# Designing a Helical Binder for a DUF4440 Domain: Charge, Grease and Tight Corners

The target was a DUF4440 domain-containing protein from Actinomycetes; the name marks a domain of unknown function. The site poses a mixed chemical problem. Target residues Leu32, Leu59, Val62 and Val68 offer greasy surface that is best covered by other nonpolar groups. Around them sit the acids Asp29, Asp31, Asp33 and Asp56, which carry negative charge and need a suitable partner. Gly30, Ser64 and Gly65 add small residues with exposed backbone, where space and hydrogen bonding both matter. A binder has to satisfy all three demands at once.

Target sequence: MTQAQELDIDAIKATISELENKRYTAIVDGDLDTFASCCHPNLVYTHSDGSRDTVDSYLNKVTSGFYVYHRIDHPTEDILVSGDTAIVVGEMNASITANGNEKELVNNSIAVWVKENDQWLLLAYQPTPRPSH

The binder was an 82-residue minibinder that met this site with its second and third helices.

Starting design: EEDEEDEDETEEEREERRELRKKFNERADELEALDPEFAKEVRKNYGSGSPSVATYKRVLRASRFMLKRLRRIALAAAALAA

Here is the predicted structure of the unmutated complex.
């Protein structure tokens, strides 16, 4: 790996880190124009209970209040870059309401970003409940 | 402390929440005119209890996004019928 390639990867990681912050903040704030702008049209959004949404069905649930995100802490552990793909390895710890039930989530997470037409878009997301140990 | 909970702070929050509830009810009526089933879900999730100022602000922002989307659909449907 050349020095120029390492600098490109570091710049990509910085961009992806900013986009992760942007998408999570947008959901907490109800800024769904911004959230939608981060999403690939083919996004597969998997919830920690195993259920799945598309961009459209997820946005429906957030706008209607089926999902309400009160707080999200999302520390990043690593960002793996391979070509036009970036994979965020991290946590998603959140206070939410889901279908009227208040919940505290403590998750490990994977988010997959792809670059298309010079734009990084979220293509897949899946948190999984973190083990005690 | 009682001073941190004085009537001025409580009254200001209570007044802001009243204003936002009025805006929320107006938004729910706008949504109902375009998509009654979606508006029903919004009222189910936010219409009971006494939502906080923060909750009202979030739902007003999020539902504005949906209102814009529903209006575009209605406009497109009207153009096709013409």
């Amino acid at each position: 790996m050349t020095q120029a390639q390492e600098l490109d990867i570091d710049a990509i990681k910085a961009t992806i880190s900013e986009l992760e912050n942007k998408r999570y903040t947008a959901i907490v704030d109800g800024d769904l124009d911004t959230f939608a702008s981060c999403c690939h049209p083919n996004l597969v959004y998997t919830h920690s209970d195993g259920s799945r949404d598309t961009v459209d069905s997820y946005l429906n649930k957030v706008t209607s209040g089926f999902y309400v995100y009160h707080r999200i802490d999302h520390p990043t552990e690593d960002i793996l870059v391979s070509g036009d793909t970036a994979i965020v390895v991290g946590e998603m710890n959140a206070s939410i309401t889901a279908n009227g039930n208040e919940k505290e989530l403590v998750n490990n997470s994977i988010a997959v970003w792809v670059k298309e037409n010079d734009q990084w878009l979220l293509l897949a997301y899946q948190p999984t409940p973190r083990p005690s140990h | 402390e009682e001073d941190e909970e004085d009537e001025d702070e409580t009254e200001e929050e209570r007044e802001e929440r009243r204003e936002l509830r009025k805006k929320f009810n107006e938004r729910a009526d706008e949504l109902e005119a375009l998509d009654p089933e979606f508006a029903k879900e919004v009222r189910k999730n936010y219409g009971s209890g006494s939502p906080s100022v923060a909750t009202y602000k979030r739902v007003l922002r999020a539902s504005r996004f949906m209102l814009k989307r529903l209006r575009r659909i209605a406009l497109a449907a009207a153009a096709l019928a013409a």

Structures and outcomes alike were computed, not measured: they are what a structure prediction model leads us to expect, and real binding may differ. In each step, one or two swaps were made in the current lead, which at first was the starting design, and the result was compared with that lead.

## Step 1: p.Arg71Leu

This swap replaced a charged residue on the binder's helix 3 with a greasy one, and predicted binding was essentially unchanged. The current lead stayed as it was. Arg71 had made no lasting contact with the target, and neither did Leu71. The likely reason for the flat result is that position 71 lies outside the working interface, so its chemistry had little to act on there.

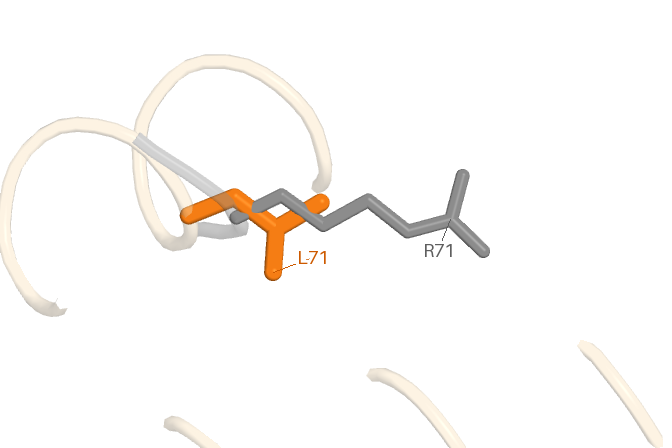
Close-up of p.Arg71Leu, with the old side chain in gray and the new one in orange; target residues would be blue, but none is close enough to be drawn. Here and below, any dashes link polar atoms that lie close in one sampled model; the discussion ignores those that don't recur across predictions.

## Step 2: p.Phe38Leu and p.Arg58Thr

One swap fell on helix 2 and the other on helix 3. Together they left predicted binding about where it was, and the current lead was kept. Phe38 had rested against target Thr63 and Ser64, and Leu38 did the same. Arg58 had used its side chain to hydrogen-bond to the backbone of target Val28 while lying against Asp29; Thr58 kept both contacts. Nearby, binder Met66 gained contact with Leu59, while Ala62 lost its contact with Thr63. A fair inference is that each replacement kept the essential character of the original: leucine is still nonpolar, and threonine can still hydrogen-bond.

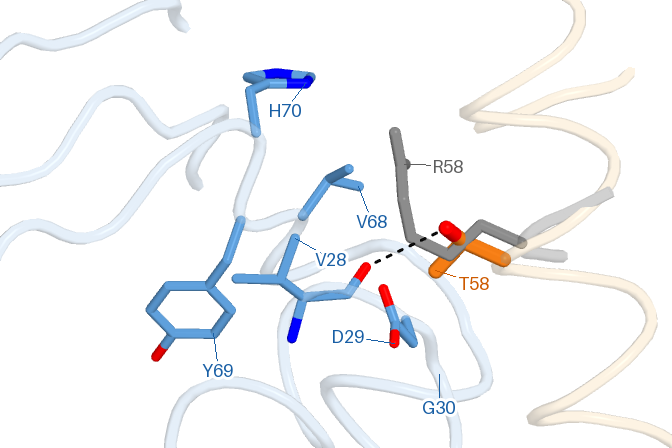
Close-up of p.Arg58Thr, with target residues Val28, Asp29, Gly30, Val68, Tyr69 and His70.

## Step 3: p.Glu41Arg and p.Arg61Ser

This pair reversed a charge on helix 2 and removed one on helix 3. It was expected to reduce affinity, so neither swap was carried forward. In the lead, Glu41 touched target Ser64, while Arg61 lay against Gly30 and Asp31 and formed a salt bridge with Asp31. After the swaps, the model could not place either new side chain with confidence. Serine is short and uncharged, so it could not replace the charge pairing with Asp31, which may be part of the loss. Because the swaps came together, their separate shares are unknown.

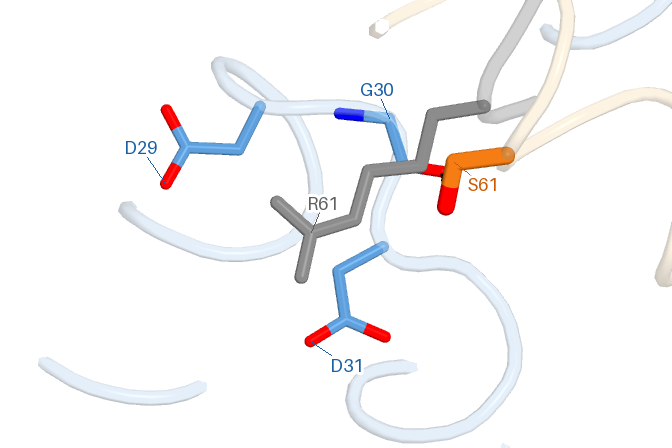
Close-up of p.Arg61Ser, with target residues Asp29, Gly30 and Asp31.

## Step 4: p.Met66His and p.Arg69His

Two histidines were placed on helix 3, and predicted binding was reduced. The current lead again stood. Met66 had covered target Asn60 and Thr63, and Arg69 had formed a salt bridge with Asp56. Neither histidine settled into a reliable position. One inference is that histidine, more polar than methionine and usually only weakly charged near neutral pH, was a poor stand-in for a greasy residue and a full positive charge at the same time. The test does not show which position mattered more.

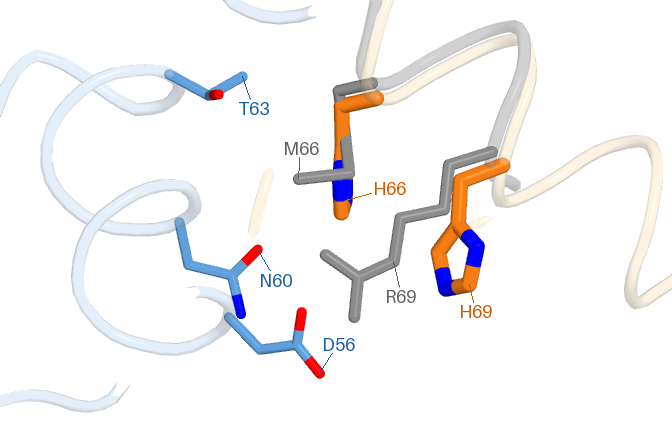
Close-up of p.Met66His and p.Arg69His, with target residues Asp56, Asn60 and Thr63.

## Step 5: p.Ala62Ser and p.Met66Ile

Both swaps were on helix 3, and together they were expected to enhance affinity. The double variant became the current lead, carrying Ser62 and Ile66 forward. Position 62 kept its contacts: a hydrogen bond between its own backbone and that of target Gly30, and packing against Gly30, Leu32 and Thr63. Position 66 changed more. Met66 had touched Asn60 and Thr63, whereas Ile66 touched Leu32, Leu59 and Thr63. Arg69 also gained a hydrogen bond to Asn60. The gain may reflect isoleucine's nonpolar side chain meeting two target leucines, but serine's contribution cannot be separated from it.

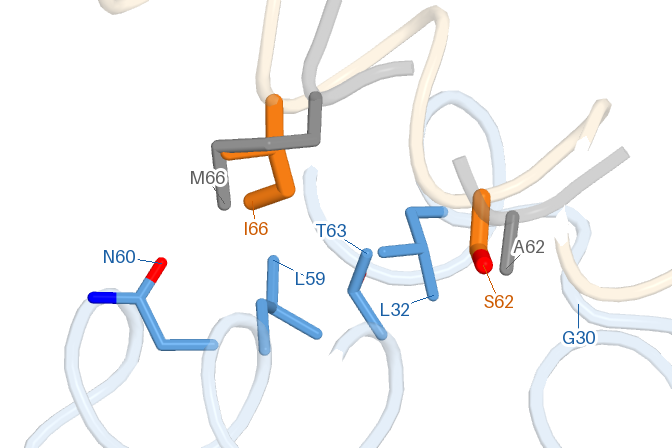
Close-up of p.Ala62Ser and p.Met66Ile, with target residues Gly30, Leu32, Leu59, Asn60 and Thr63.

## Step 6: p.Arg69Ser

This single swap on helix 3 was expected to reduce affinity, and the current lead kept its arginine. Arg69 had packed against target Asp56, formed a salt bridge with it and hydrogen-bonded to Asn60. Ser69 made no lasting contact with the target. Serine is short and uncharged, which probably explains why those contacts vanished. Whether their loss accounts for the whole drop is less certain.

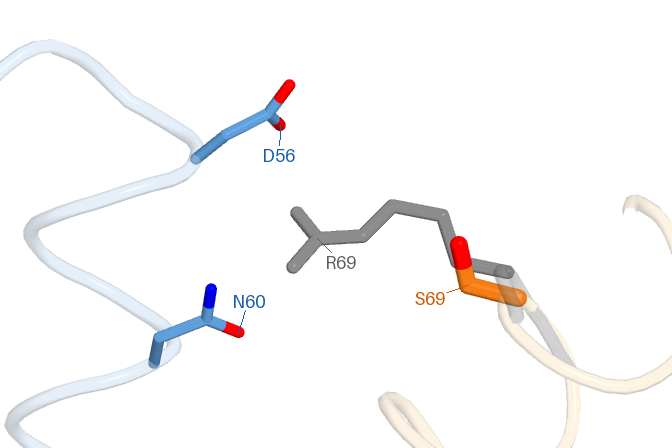
Close-up of p.Arg69Ser, with target residues Asp56 and Asn60.

## Step 7: p.Arg58Ile and p.Arg61Thr

Here two arginines on helix 3 gave way to uncharged residues, and predicted binding was greatly reduced. The current lead was unchanged. Arg58 had lain against target Asp29; Arg61 had packed against Gly30 and Asp31 and paired its charge with Asp31. Neither replacement was placed with confidence. The inference is that removing two positive charges beside two aspartates left those acids poorly matched. The pair does not reveal how the damage was divided.

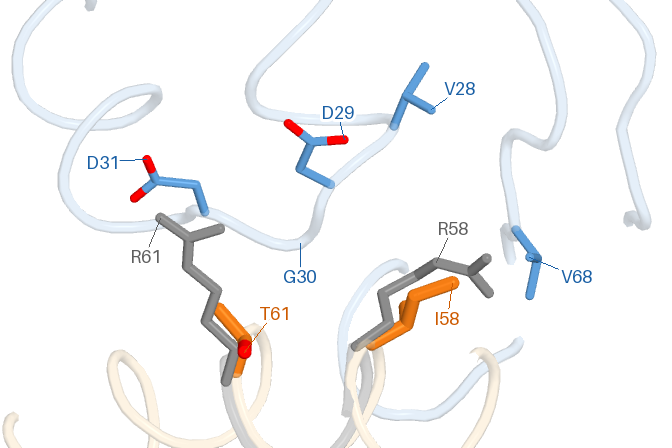
Close-up of p.Arg58Ile and p.Arg61Thr, laid onto the earlier design's pose, with target residues Val28, Asp29, Gly30, Asp31 and Val68.

## Step 8: p.Phe38Arg

A charged side chain replaced an aromatic one on helix 2, and predicted binding was greatly reduced. The current lead kept Phe38. That phenylalanine had packed against target Asn60, Thr63 and Ser64, while Arg38 had no dependable placement. Since the swap was made alone, the loss can be assigned to this position. The likely reason is that arginine's charge suits this contact less well than a nonpolar side chain, a reading that agrees with leucine having been tolerated here in step 2.

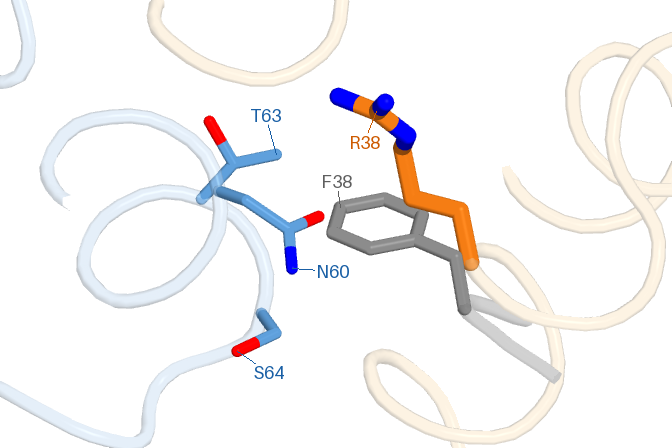
Close-up of p.Phe38Arg, with target residues Asn60, Thr63 and Ser64.

## Step 9: p.Lys44Leu and p.Arg69Asn

This pair, on helices 2 and 3, left predicted binding essentially unchanged, and neither swap was adopted. Lys44 had no lasting contact with the target, nor did Leu44. Arg69 lost its packing and salt bridge with Asp56, along with its hydrogen bond to Asn60; Asn69 put nothing steady in their place. Binder Glu41 gained a hydrogen bond to target Ser64, which may have offset some of the loss. The contacts do not settle why this pair held level when Ser69 did not, so the salt bridge alone cannot be called indispensable.

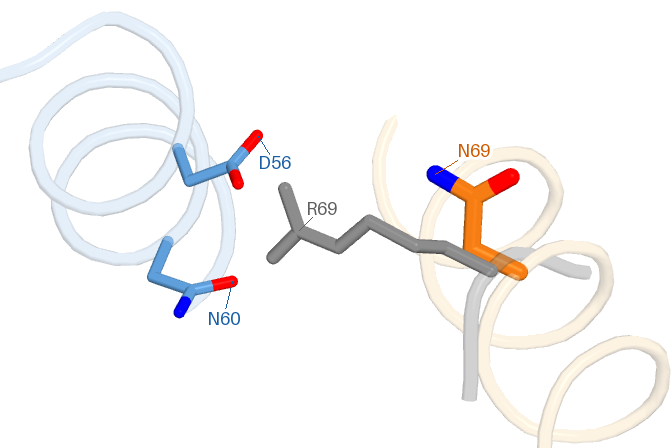
Close-up of p.Arg69Asn, with target residues Asp56 and Asn60.

## Step 10: p.Phe38Asn and p.Ser62Leu

One swap put a polar residue on helix 2, and the other put a bulky one on helix 3. Predicted binding was greatly reduced, and the current lead remained in place. Phe38 had packed against target Asn60, Thr63 and Ser64. Ser62 had paired its backbone with that of Gly30 and sat against Gly30, Leu32 and Thr63. Neither new side chain found a trustworthy position. Leucine is much larger than serine, so crowding at position 62 is a reasonable inference, but the loss of Phe38 may have contributed just as much.

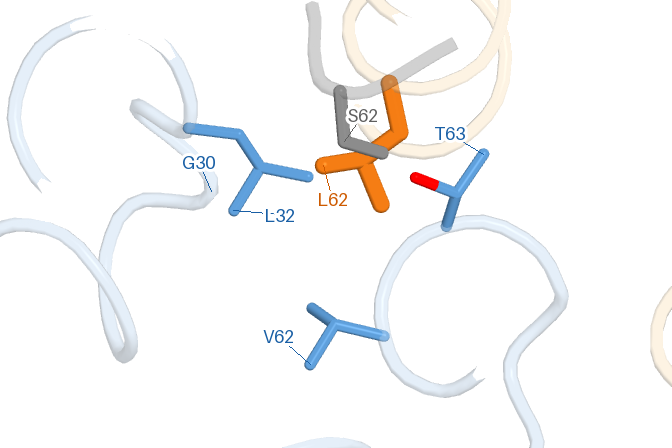
Close-up of p.Ser62Leu, with target residues Gly30, Leu32, Val62 and Thr63.

## Step 11: p.Arg61His

This lone swap on helix 3 was expected to reduce affinity, so Arg61 stayed in the current lead. The arginine had packed against target Gly30 and Asp31 and formed a salt bridge with Asp31. His61 could not be placed with confidence. Histidine is usually only partly charged near neutral pH, so it was probably a weaker match for the acid. Here position 61 was tested by itself, which makes its importance clearer than the earlier paired swaps did.

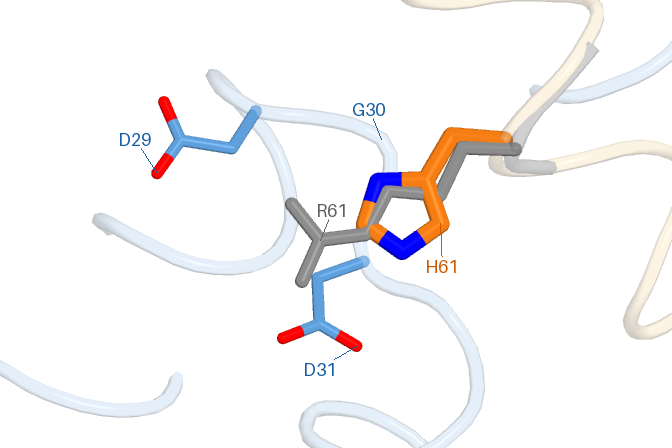
Close-up of p.Arg61His, with target residues Asp29, Gly30 and Asp31.

## Step 12: p.Ser62Thr

On helix 3, serine was exchanged for its slightly larger relative, and predicted binding was greatly reduced. The current lead kept Ser62. The serine had sat against target Gly30, Leu32 and Thr63, with its backbone hydrogen-bonded to that of Gly30; the model gave no reliable placement for Thr62. Both residues carry a hydroxyl, and threonine adds a methyl group. The inference is that there was little room for extra bulk at this point.

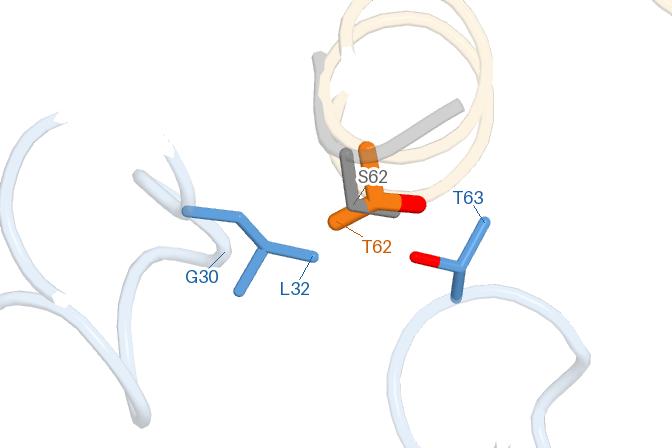
Close-up of p.Ser62Thr, with target residues Gly30, Leu32 and Thr63.

## Step 13: p.Tyr46Asn

An aromatic residue on helix 2 became a small polar one, and predicted binding fell sharply. The swap was not kept. Tyr46 had packed against target Ser64 and Gly65, whereas Asn46 had no well-defined position. Asparagine is smaller and lacks an aromatic ring, so it probably could not cover the same surface.

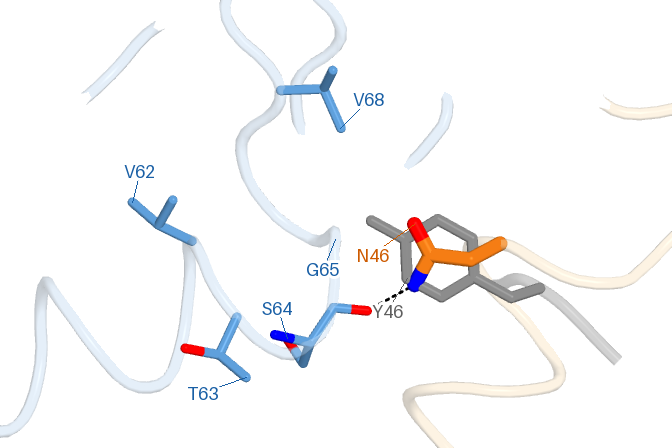
Close-up of p.Tyr46Asn, with target residues Val62, Thr63, Ser64, Gly65 and Val68.

## Step 14: p.Phe65Tyr

This swap on helix 3 added one hydroxyl to an aromatic ring, and predicted binding was greatly improved. Tyr65 therefore joined Ser62 and Ile66 in the current lead. Both Phe65 and Tyr65 packed against target Leu32, Asp33, Ala36 and Leu59. Elsewhere, the side chain of Arg69 gained a hydrogen bond to the backbone of Asp56. Tyrosine keeps the ring while adding polarity, which may suit a surface that mixes greasy residues with an acid. Even so, the listed contacts changed too little to explain so large a gain.

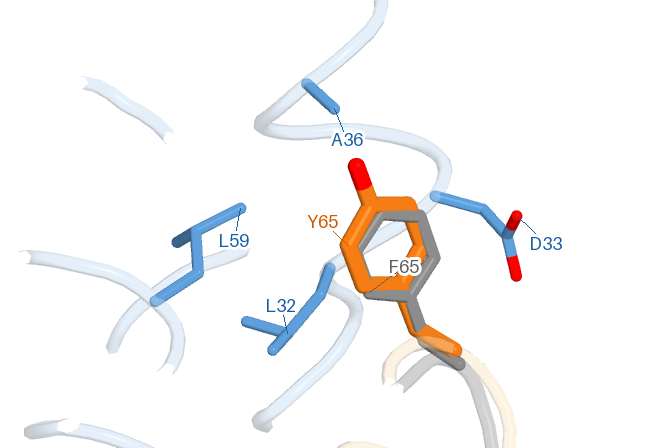
Close-up of p.Phe65Tyr, with target residues Leu32, Asp33, Ala36 and Leu59.

## Step 15: p.Val42Ala and p.Arg58Glu

One swap trimmed a side chain on helix 2, while the other reversed a charge on helix 3. Together they were expected to reduce affinity greatly, and the current lead was retained. Val42 had packed against target Ser64. Arg58 had hydrogen-bonded through its side chain to the backbone of Val28 and packed against Asp29. Neither replacement had a confident placement. A negative glutamate beside the negative Asp29 was probably unfavorable, though the smaller Ala42 may also have played a part.

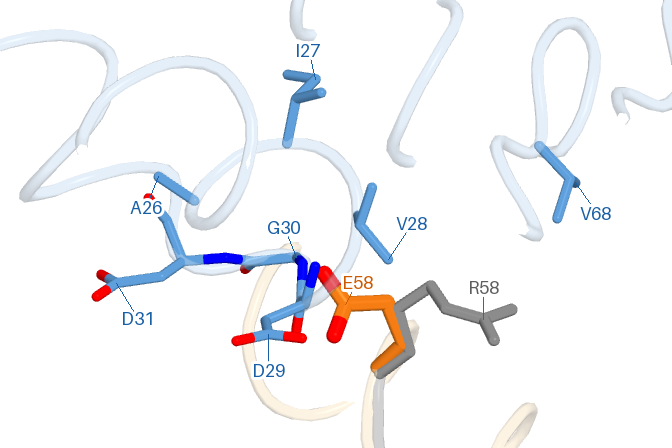
Close-up of p.Arg58Glu, laid onto the earlier design's pose, with target residues Ala26, Ile27, Val28, Asp29, Gly30, Asp31 and Val68.

## Step 16: p.Tyr46Thr and p.Arg58Tyr

This pair removed an aromatic residue from helix 2 and introduced one on helix 3. Predicted binding was reduced, and the current lead stood. Tyr46 had packed against target Gly65; Thr46 made only glancing contact with Ser64 and Gly65. Arg58 had hydrogen-bonded to the backbone of Val28 and packed against Asp29. Tyr58 instead bonded to the backbone of Ile27 and covered Val28, Gly30, Val62, Val68 and Tyr69. Asn45 and Ser62 gained contacts, but Arg61, Ser62 and Ile66 each lost some packing. The smaller Thr46 probably covered less surface, and the new contacts did not make up the difference overall. The two effects remain entangled.

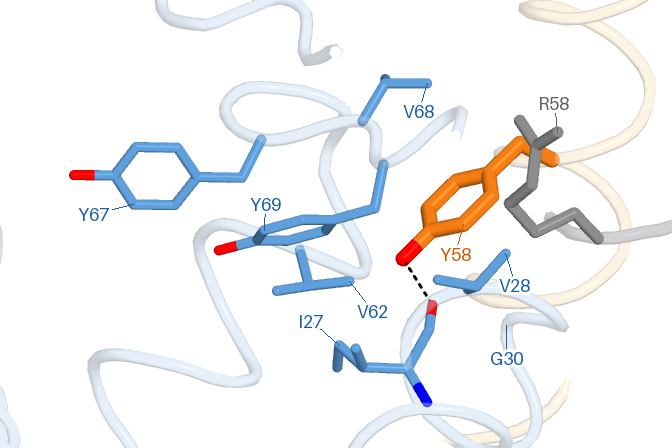
Close-up of p.Arg58Tyr, with target residues Ile27, Val28, Gly30, Val62, Tyr67, Val68 and Tyr69.

## The design that emerged

The overall best was the lead from step 14: the starting design with p.Ala62Ser, p.Phe65Tyr and p.Met66Ile. Its predicted binding was greatly improved over the start, and its modelled interface was confident.

Final design: EEDEEDEDETEEEREERRELRKKFNERADELEALDPEFAKEVRKNYGSGSPSVATYKRVLRSSRYILKRLRRIALAAAALAA

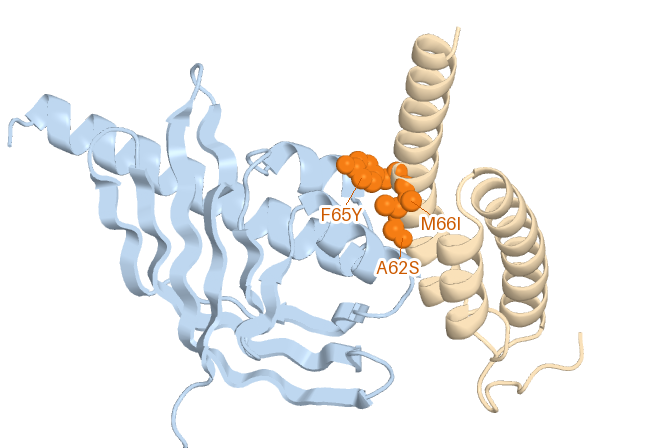
The whole final complex, with the target in pale blue, the binder in pale orange and the side chains that differ from the start as orange spheres.

## What this target wants from a binder

The predictions favored a nonpolar side chain at binder position 38, against target Asn60, Thr63 and Ser64. Phenylalanine served well and leucine was tolerated alongside another swap, but arginine was costly. At position 46, tyrosine was preferred near Ser64 and Gly65, and asparagine should be avoided.

On helix 3, position 61 called for arginine to face Asp31; histidine alone was worse, and serine and threonine appeared only in losing pairs. Position 62 needed to stay small beside Gly30: alanine and serine both fitted, while threonine was harmful. At position 65, tyrosine was strongly favored over phenylalanine, although the contacts did not fully show why. Isoleucine at 66 looked well suited to Leu32 and Leu59, but it was tested only together with Ser62.

Two positions call for more caution. At 58, arginine remained the safest choice and threonine was tolerated in a pair, while isoleucine, glutamate and tyrosine all appeared in losing pairs. At 69, arginine matched Asp56 and serine was worse, yet asparagine held level when paired with Leu44. Positions 44 and 71 made no lasting contact, so swaps there offered little leverage on the interface.